# A nanobody interface on diaminopimelate epimerase

A phenylalanine in a loop near the start of the target chain is the landmark of this site, with several binder side chains gathered around it. The target is diaminopimelate epimerase from the Terrabacteria group, possibly a single domain of it, and the binder is a 120-residue nanobody. All structures and binding outcomes here come from computation, and none has been measured.

Target sequence: KITVLDPSPFYCSVDMGVPDDSPEKIKAAQSYPIKNQEIEINGEKVTITSLFLGTIHTVVFVENAREEVWKKRGELICHHPLFKEKTNVNFVEVVNEQELTVRTYERGVGWTLACGTGCCASYAVAKETGKISADQVVVHLEQGDLMISGEDTIQMAGPA

Starting nanobody: EVQLVESGGGLVQAGGSLRLSCAASGFTIRGSYIYWYRQAPGKEREWVAAISFSGTTKYADSVKGRFTISRDNSKNTVYLQMNSLKPEDTAVYYCNVVNFGKSGEEEHYWGQGTQVTVSS

A model of the two together, with the target as the first chain:
Amino acid sequence: KITVLDPSPFYCSVDMGVPDDSPEKIKAAQSYPIKNQEIEINGEKVTITSLFLGTIHTVVFVENAREEVWKKRGELICHHPLFKEKTNVNFVEVVNEQELTVRTYERGVGWTLACGTGCCASYAVAKETGKISADQVVVHLEQGDLMISGEDTIQMAGPA
Amino acid sequence: EVQLVESGGGLVQAGGSLRLSCAASGFTIRGSYIYWYRQAPGKEREWVAAISFSGTTKYADSVKGRFTISRDNSKNTVYLQMNSLKPEDTAVYYCNVVNFGKSGEEEHYWGQGTQVTVSS
Repeated sequence: KITVLDPSPFYCSVDMGVPDDSPEKIKAAQSYPIKNQEIEINGEKVTITSLFLGTIHTVVFVENAREEVWKKRGELICHHPLFKEKTNVNFVEVVNEQELTVRTYERGVGWTLACGTGCCASYAVAKETGKISADQVVVHLEQGDLMISGEDTIQMAGPA
Repeated sequence: EVQLVESGGGLVQAGGSLRLSCAASGFTIRGSYIYWYRQAPGKEREWVAAISFSGTTKYADSVKGRFTISRDNSKNTVYLQMNSLKPEDTAVYYCNVVNFGKSGEEEHYWGQGTQVTVSS
């Protein structure tokens, strides 16, 4: 409240927008949303949920997001025929009601250290599918942590 | 209902130590960014230290190496350990908690401050 000496925030807070699960927006090869849907990659079934938030994101809930196997599986899901324009793939571990761990394979880029829109998409999907009920969560990335919140519009706060 | 209460200030000789506490009630500090500021008579309030929701810390150059900020989310409390105190550290010390509401709005909470006086 005392604004004369207000230091630069130790953080940056950004409005990341509203998630959209329409098949047209995510360029899905089906006429209905991808929600808790099984697909097959290399003989293994994986359950995915997809939405648009800045770009196309797909979320996969896993027991341990830090496993190396996700690098290859992310590539396979990204190129799955269900996605006409490919997708970013977020592997999400629900640590507890207020914490997620996320690791992302980005289309066109590959495995990355941080993906802000991917963390926001992961939060949105976790809430929609009942994995969490909290109104804000800490998301652990390899590069560092973000605070994600919001009901309709998704807000992201992290180190400045 | 919502309160931040600083404590632990007092009179101390130069070279001494004090530990300040900032206890929150009516809201949780989990997920918050927390700052300590200080204001000496006739001077503008200046930033001293910060700690993020994940425990990352930053310090003003004037206190680096002497002051340590820490948080205990289970006690809903933030601390400022002040060592090797100097007369120029004399000030009222304030804690500031920045939380984020349901819509992602910044919510700022300030305590009323605690006096620290360092005599030579």

Numbering is sequential along each chain, with no antibody scheme. The landmark is target F10, which adjoins Y11 and a group of strands carrying Q136, V138, M147 and A157. Each mutant is made from the current lead, the best design so far, and compared with it.

## CDR3 and CDR1 along the target strands

S103G removes a CDR3 side chain that only grazes target Q155. The predicted consequence is weakened binding. The mutant has no reliable pose, so its contacts cannot explain the result. Glycine may leave the loop too flexible.

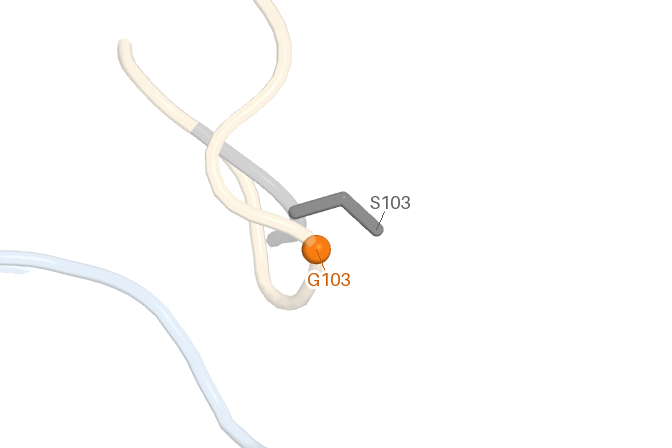
Binder S103G, with no target residue near enough to draw; close-ups show the old side chain in gray, the new one in orange and target residues in blue. These views use one predicted model apiece and draw its polar contacts as dashes; only those that persist from model to model count as bonds in the text.

G31F replaces a CDR1 glycine that makes only glancing contact with target Q136 and M147. In this mutant, predicted recognition of the target improves, and it becomes the current lead. The new ring lies against target Q98, Q136, V137, V138 and M147, probably covering greasy surface that glycine left bare. CDR3 gains backbone hydrogen bonds, from F100 and G101 to target Q136 and from G104 to target S149, although binder K102 loses its salt bridge to target D135.

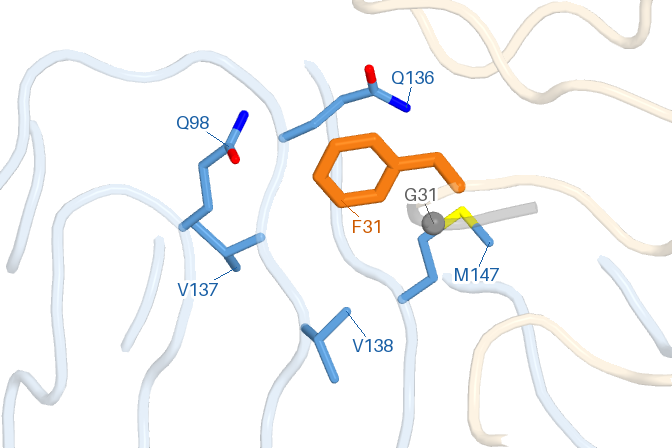
Binder G31F with target Q98, Q136, V137, V138 and M147.

F31T swaps that ring, which spans the patch from target Q98 to M147, for a small polar side chain. Set against the current lead, its modelled binding is far inferior. Threonine hydrogen-bonds to target Q136 but no longer reaches Q98 or V138. Binder G101 and K102 also lose backbone bonds to target Q136 and G150. A polar contact seems a poor substitute for broad packing here.

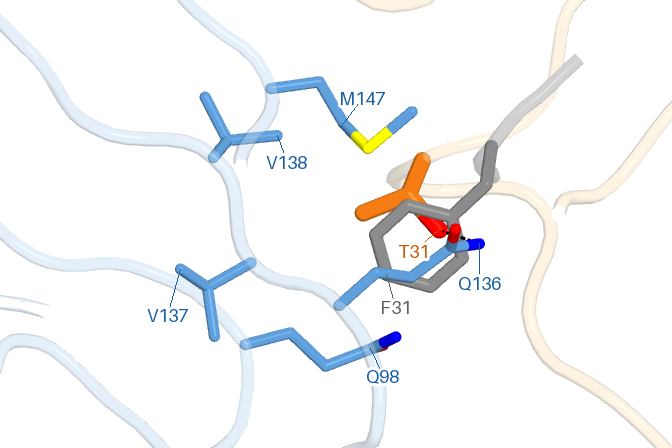
Binder F31T with target Q98, Q136, V137, V138 and M147.

G101S adds a side chain to a CDR3 residue whose backbone bonds to target Q136. Strengthened binding is the computed result, and the mutation joins G31F in the current lead. Serine keeps the bond, and binder F100 now rests on target S13, while the bond from binder G104 to target S149 disappears. Since serine makes no new contact of its own, it may help by restricting the loop's shape.

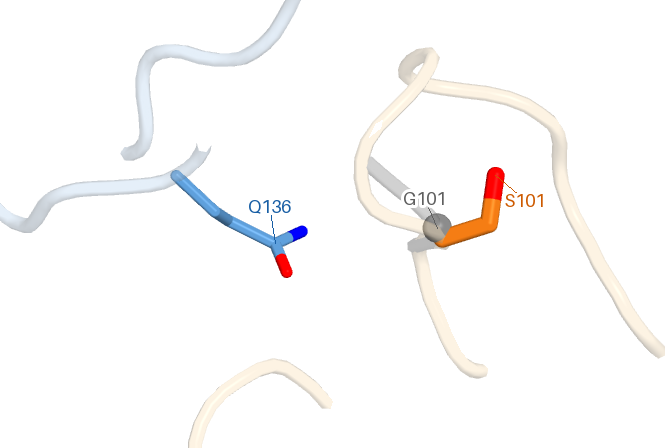
Binder G101S with target Q136.

## The residues around target F10

Y33W enlarges a CDR1 ring that sits against target F10 and Y11. Recognition is predicted to be much poorer than in the current lead. Tryptophan keeps both neighbours and extends to target M147 and A157, and binder R30 gains a hydrogen bond to target Q98. However, binder S101 loses its bond to target Q136, so the extra bulk may push CDR3 out of place.

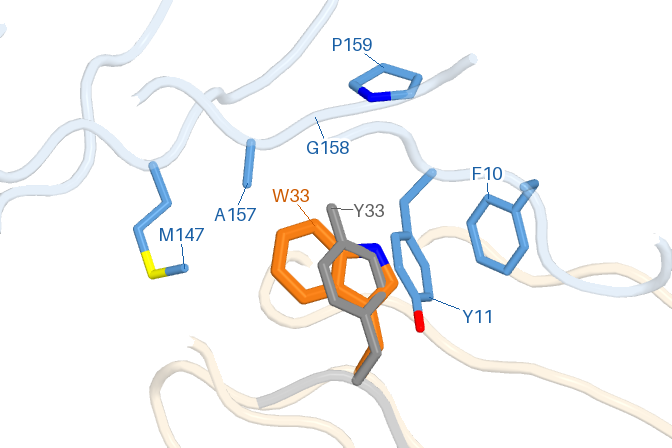
Binder Y33W with target F10, Y11, M147, A157, G158 and P159.

Y33F takes the hydroxyl off the same tyrosine, again beside target F10 and Y11. Compared with the current lead, its expected binding is inferior. Phenylalanine retains that packing and adds target G158, so the contacts do not explain the decline. Tyrosine stays, apparently offering the best mix of size and polarity among these rings.

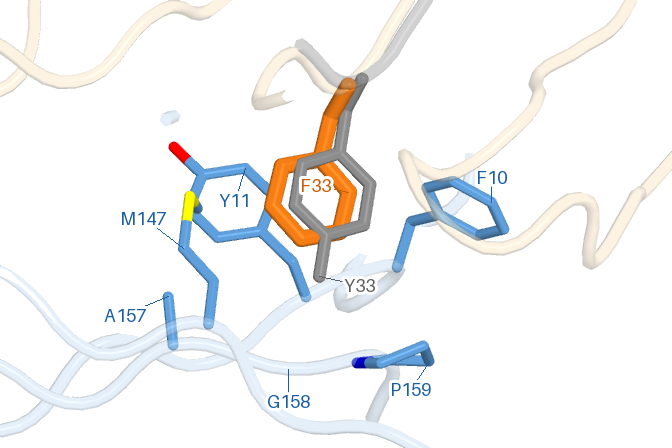
Binder Y33F with target F10, Y11, M147, A157, G158 and P159.

Y35F makes the same chemical change at another CDR1 tyrosine. Y35 hydrogen-bonds to the backbone of target F10 in the starting design, but in the current lead it only packs against that residue. The mutation is predicted to strengthen binding and is carried forward with G31F+G101S. The ring now meets target P7 and Y11 as well as F10. Shedding an unpartnered hydroxyl probably lets it settle into this largely nonpolar spot.

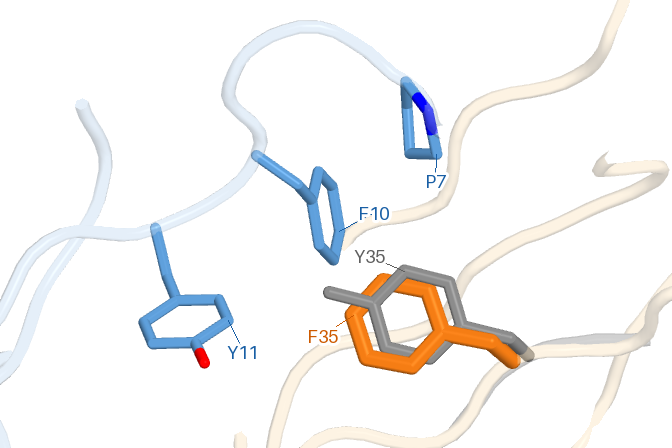
Binder Y35F with target P7, F10 and Y11.

S52I puts a branched hydrophobic side chain in place of a small CDR2 serine that touches target F10. Modelled recognition falls far below that of the current lead. No dependable pose emerges. One possibility is that isoleucine needs more room than the space beside F10 allows.

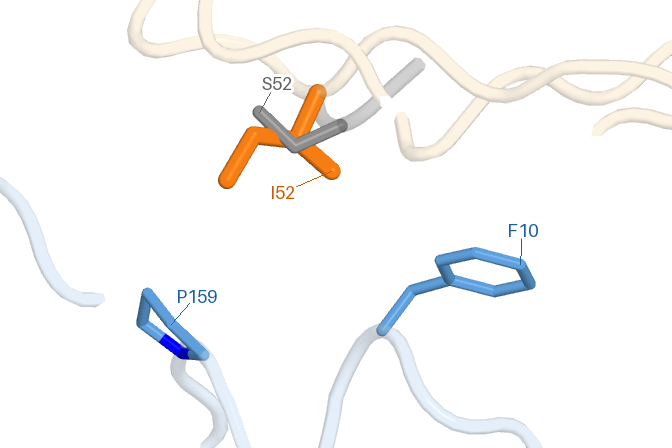
Binder S52I with target F10 and P159.

I51W alters the neighbouring CDR2 residue, which has only marginal contact with target F10. Against the current lead, its computed binding is inferior. Tryptophan gets no better hold on F10, while binder F31 shifts toward target E99 and stops packing on Q136, V137 and M147. New backbone bonds from binder F31 to target Q136 and binder K102 to target E151 do not compensate. Position 51 probably supports the binder's loops, so its effects are felt at a distance.

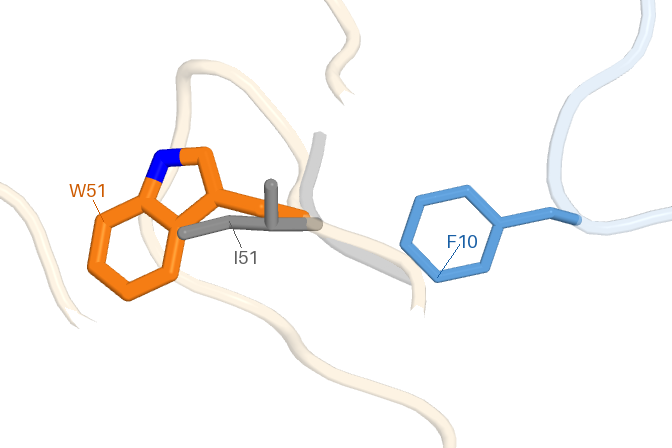
Binder I51W with target F10.

## Packing across the three CDRs

F31G restores the starting glycine, removing the ring from target Q98, Q136, V137, V138 and M147. The predicted effect is greatly weakened binding. Glycine merely brushes Q136 and M147. Binder F100 comes away from target Y11 and S13, and binder S101 loses its bond to target Q136, although binder N99 picks one up. The ring thus appears to steady CDR3 as well as cover its own patch.

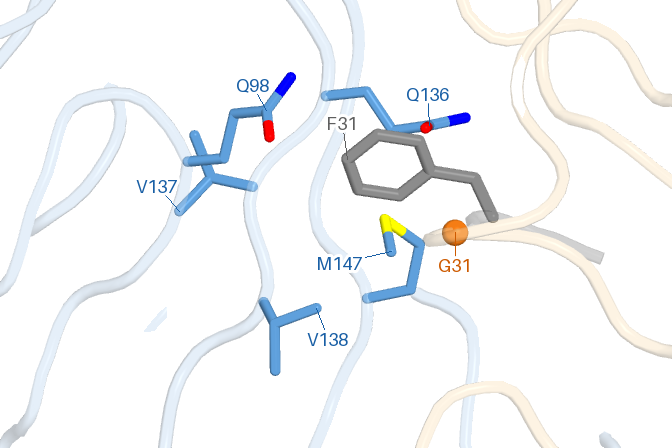
Binder F31G with target Q98, Q136, V137, V138 and M147.

I51L changes only the branching of the isoleucine at the fringe of target F10. In this mutant, expected recognition is much poorer than in the current lead. Leucine remains just as peripheral. Binder K102 gains a salt bridge to target E151, but the backbone bonds from binder S101 and K102 to target Q136 and G150 vanish. As with tryptophan, the cause seems indirect, suggesting that the loops depend on isoleucine's particular shape.

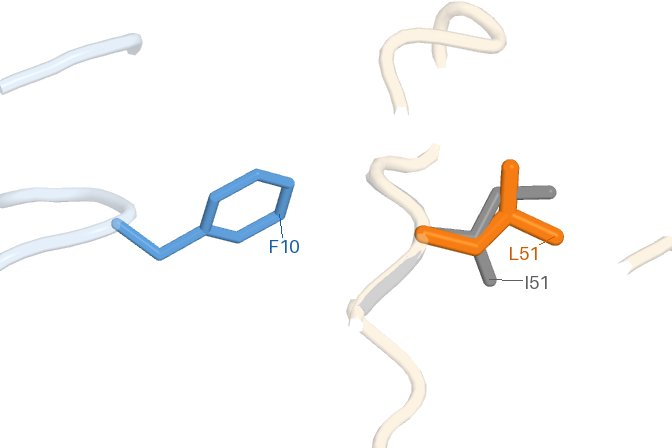
Binder I51L with target F10.

F100Y adds a hydroxyl to the CDR3 ring that packs on target Y11, S13, M147 and A157, at a position whose backbone bonds to Q136. Next to the current lead, its modelled binding is far inferior. Tyrosine loses Y11 and the Q136 bond, and binder S101 and K102 lose their backbone bonds too. Making room for the hydroxyl may displace this whole stretch of loop.

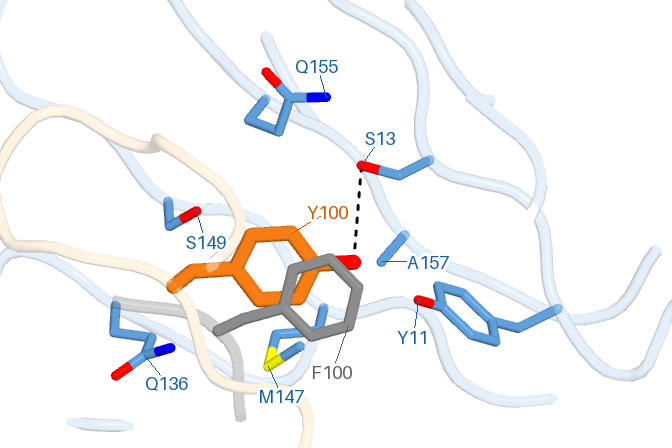
Binder F100Y with target Y11, S13, Q136, M147, S149, Q155 and A157.

F35I exchanges the ring lying against target P7, F10 and Y11 for a shorter aliphatic group. Sharply weakened binding is the computed consequence. Isoleucine holds no lasting contact with the target, and binder S101 loses its bond to target Q136. Hydrophobicity alone appears insufficient without the reach and flat face of a ring.

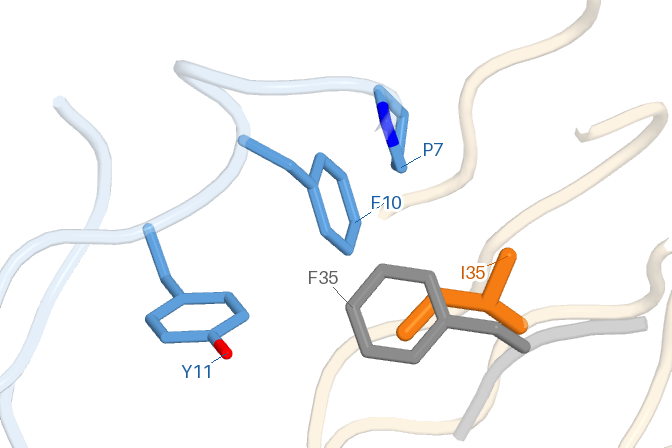
Binder F35I with target P7, F10 and Y11.

F53D introduces a negative charge where a CDR2 ring covers target V138, D145, L146 and M147. Predicted recognition is far worse than in the current lead. Aspartate keeps only M147, and binder F100 leaves target S13. Lost hydrophobic packing and repulsion from target D145 may both contribute.

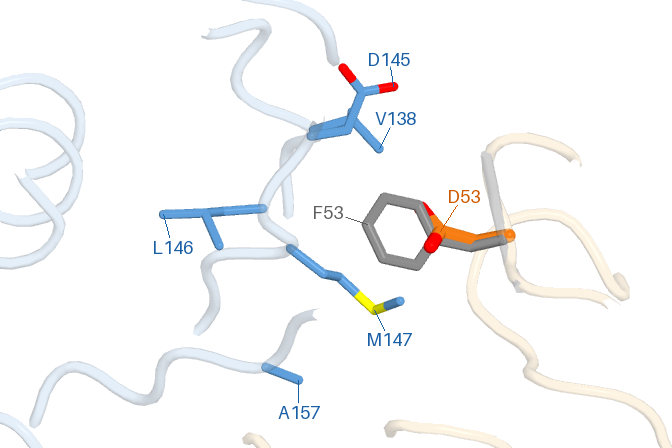
Binder F53D with target V138, D145, L146, M147 and A157.

F31Y adds a hydroxyl to the ring on target Q98, Q136, V137, V138 and M147. When it is compared with the current lead, its expected binding is far inferior. Tyrosine keeps most of the packing but loses V137, and binder S101 no longer bonds to target Q136. The hydroxyl may shift a closely fitted ring, though these modest changes only partly explain so large a drop.

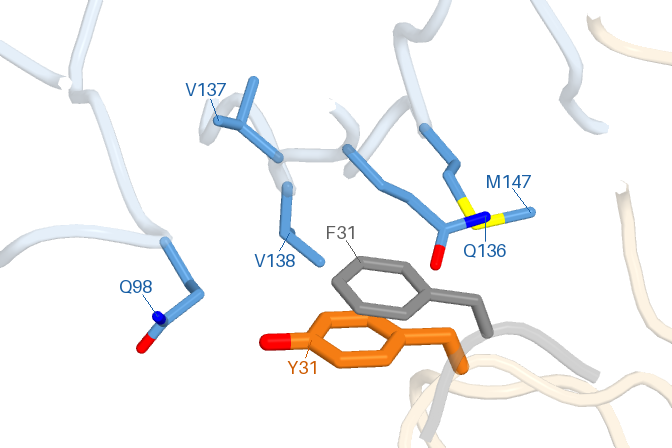
Binder F31Y with target Q98, Q136, V137, V138 and M147.

## The whole interface

The best design is G31F+Y35F+G101S. It is predicted to bind far better than the starting nanobody, with a confidently modelled interface.

Final nanobody: EVQLVESGGGLVQAGGSLRLSCAASGFTIRFSYIFWYRQAPGKEREWVAAISFSGTTKYADSVKGRFTISRDNSKNTVYLQMNSLKPEDTAVYYCNVVNFSKSGEEEHYWGQGTQVTVSS

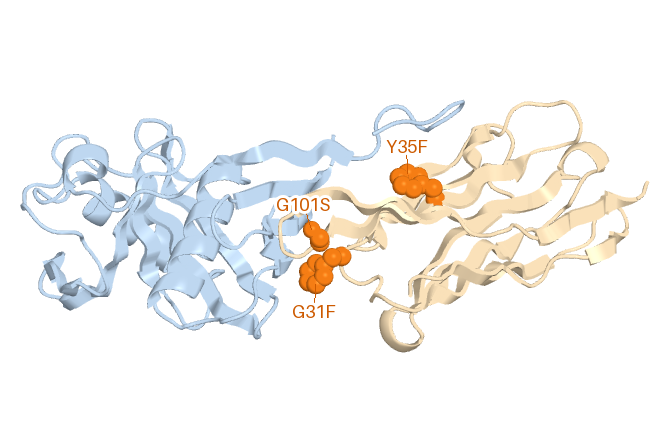
The final complex, with the target in pale blue, the binder in pale orange and side chains that differ from the start as orange spheres.

## What the target wants from a binder

The predictions favor aromatic side chains that fit closely. Target P7, F10 and Y11 suit phenylalanine at binder position 35, with tyrosine at 33 and a small residue such as serine at 52. The strand surface around target V138 and M147 suits phenylalanine at binder 31 and 53, and another at 100 links that surface to target Y11.

In CDR3, the models prefer serine to glycine at both 101 and 103. Backbone bonds from binder 100 and 101 to target Q136, and from 102 to target G150, are worth preserving, since many weaker mutants lose at least one. Binder 51 is best left as isoleucine despite its minimal contact.

The predictions argue against hydroxyls on the rings at binder 31, 35 and 100, extra bulk at 33 or 52, smaller side chains at 31 or 35, and an acid at 53 beside target D145.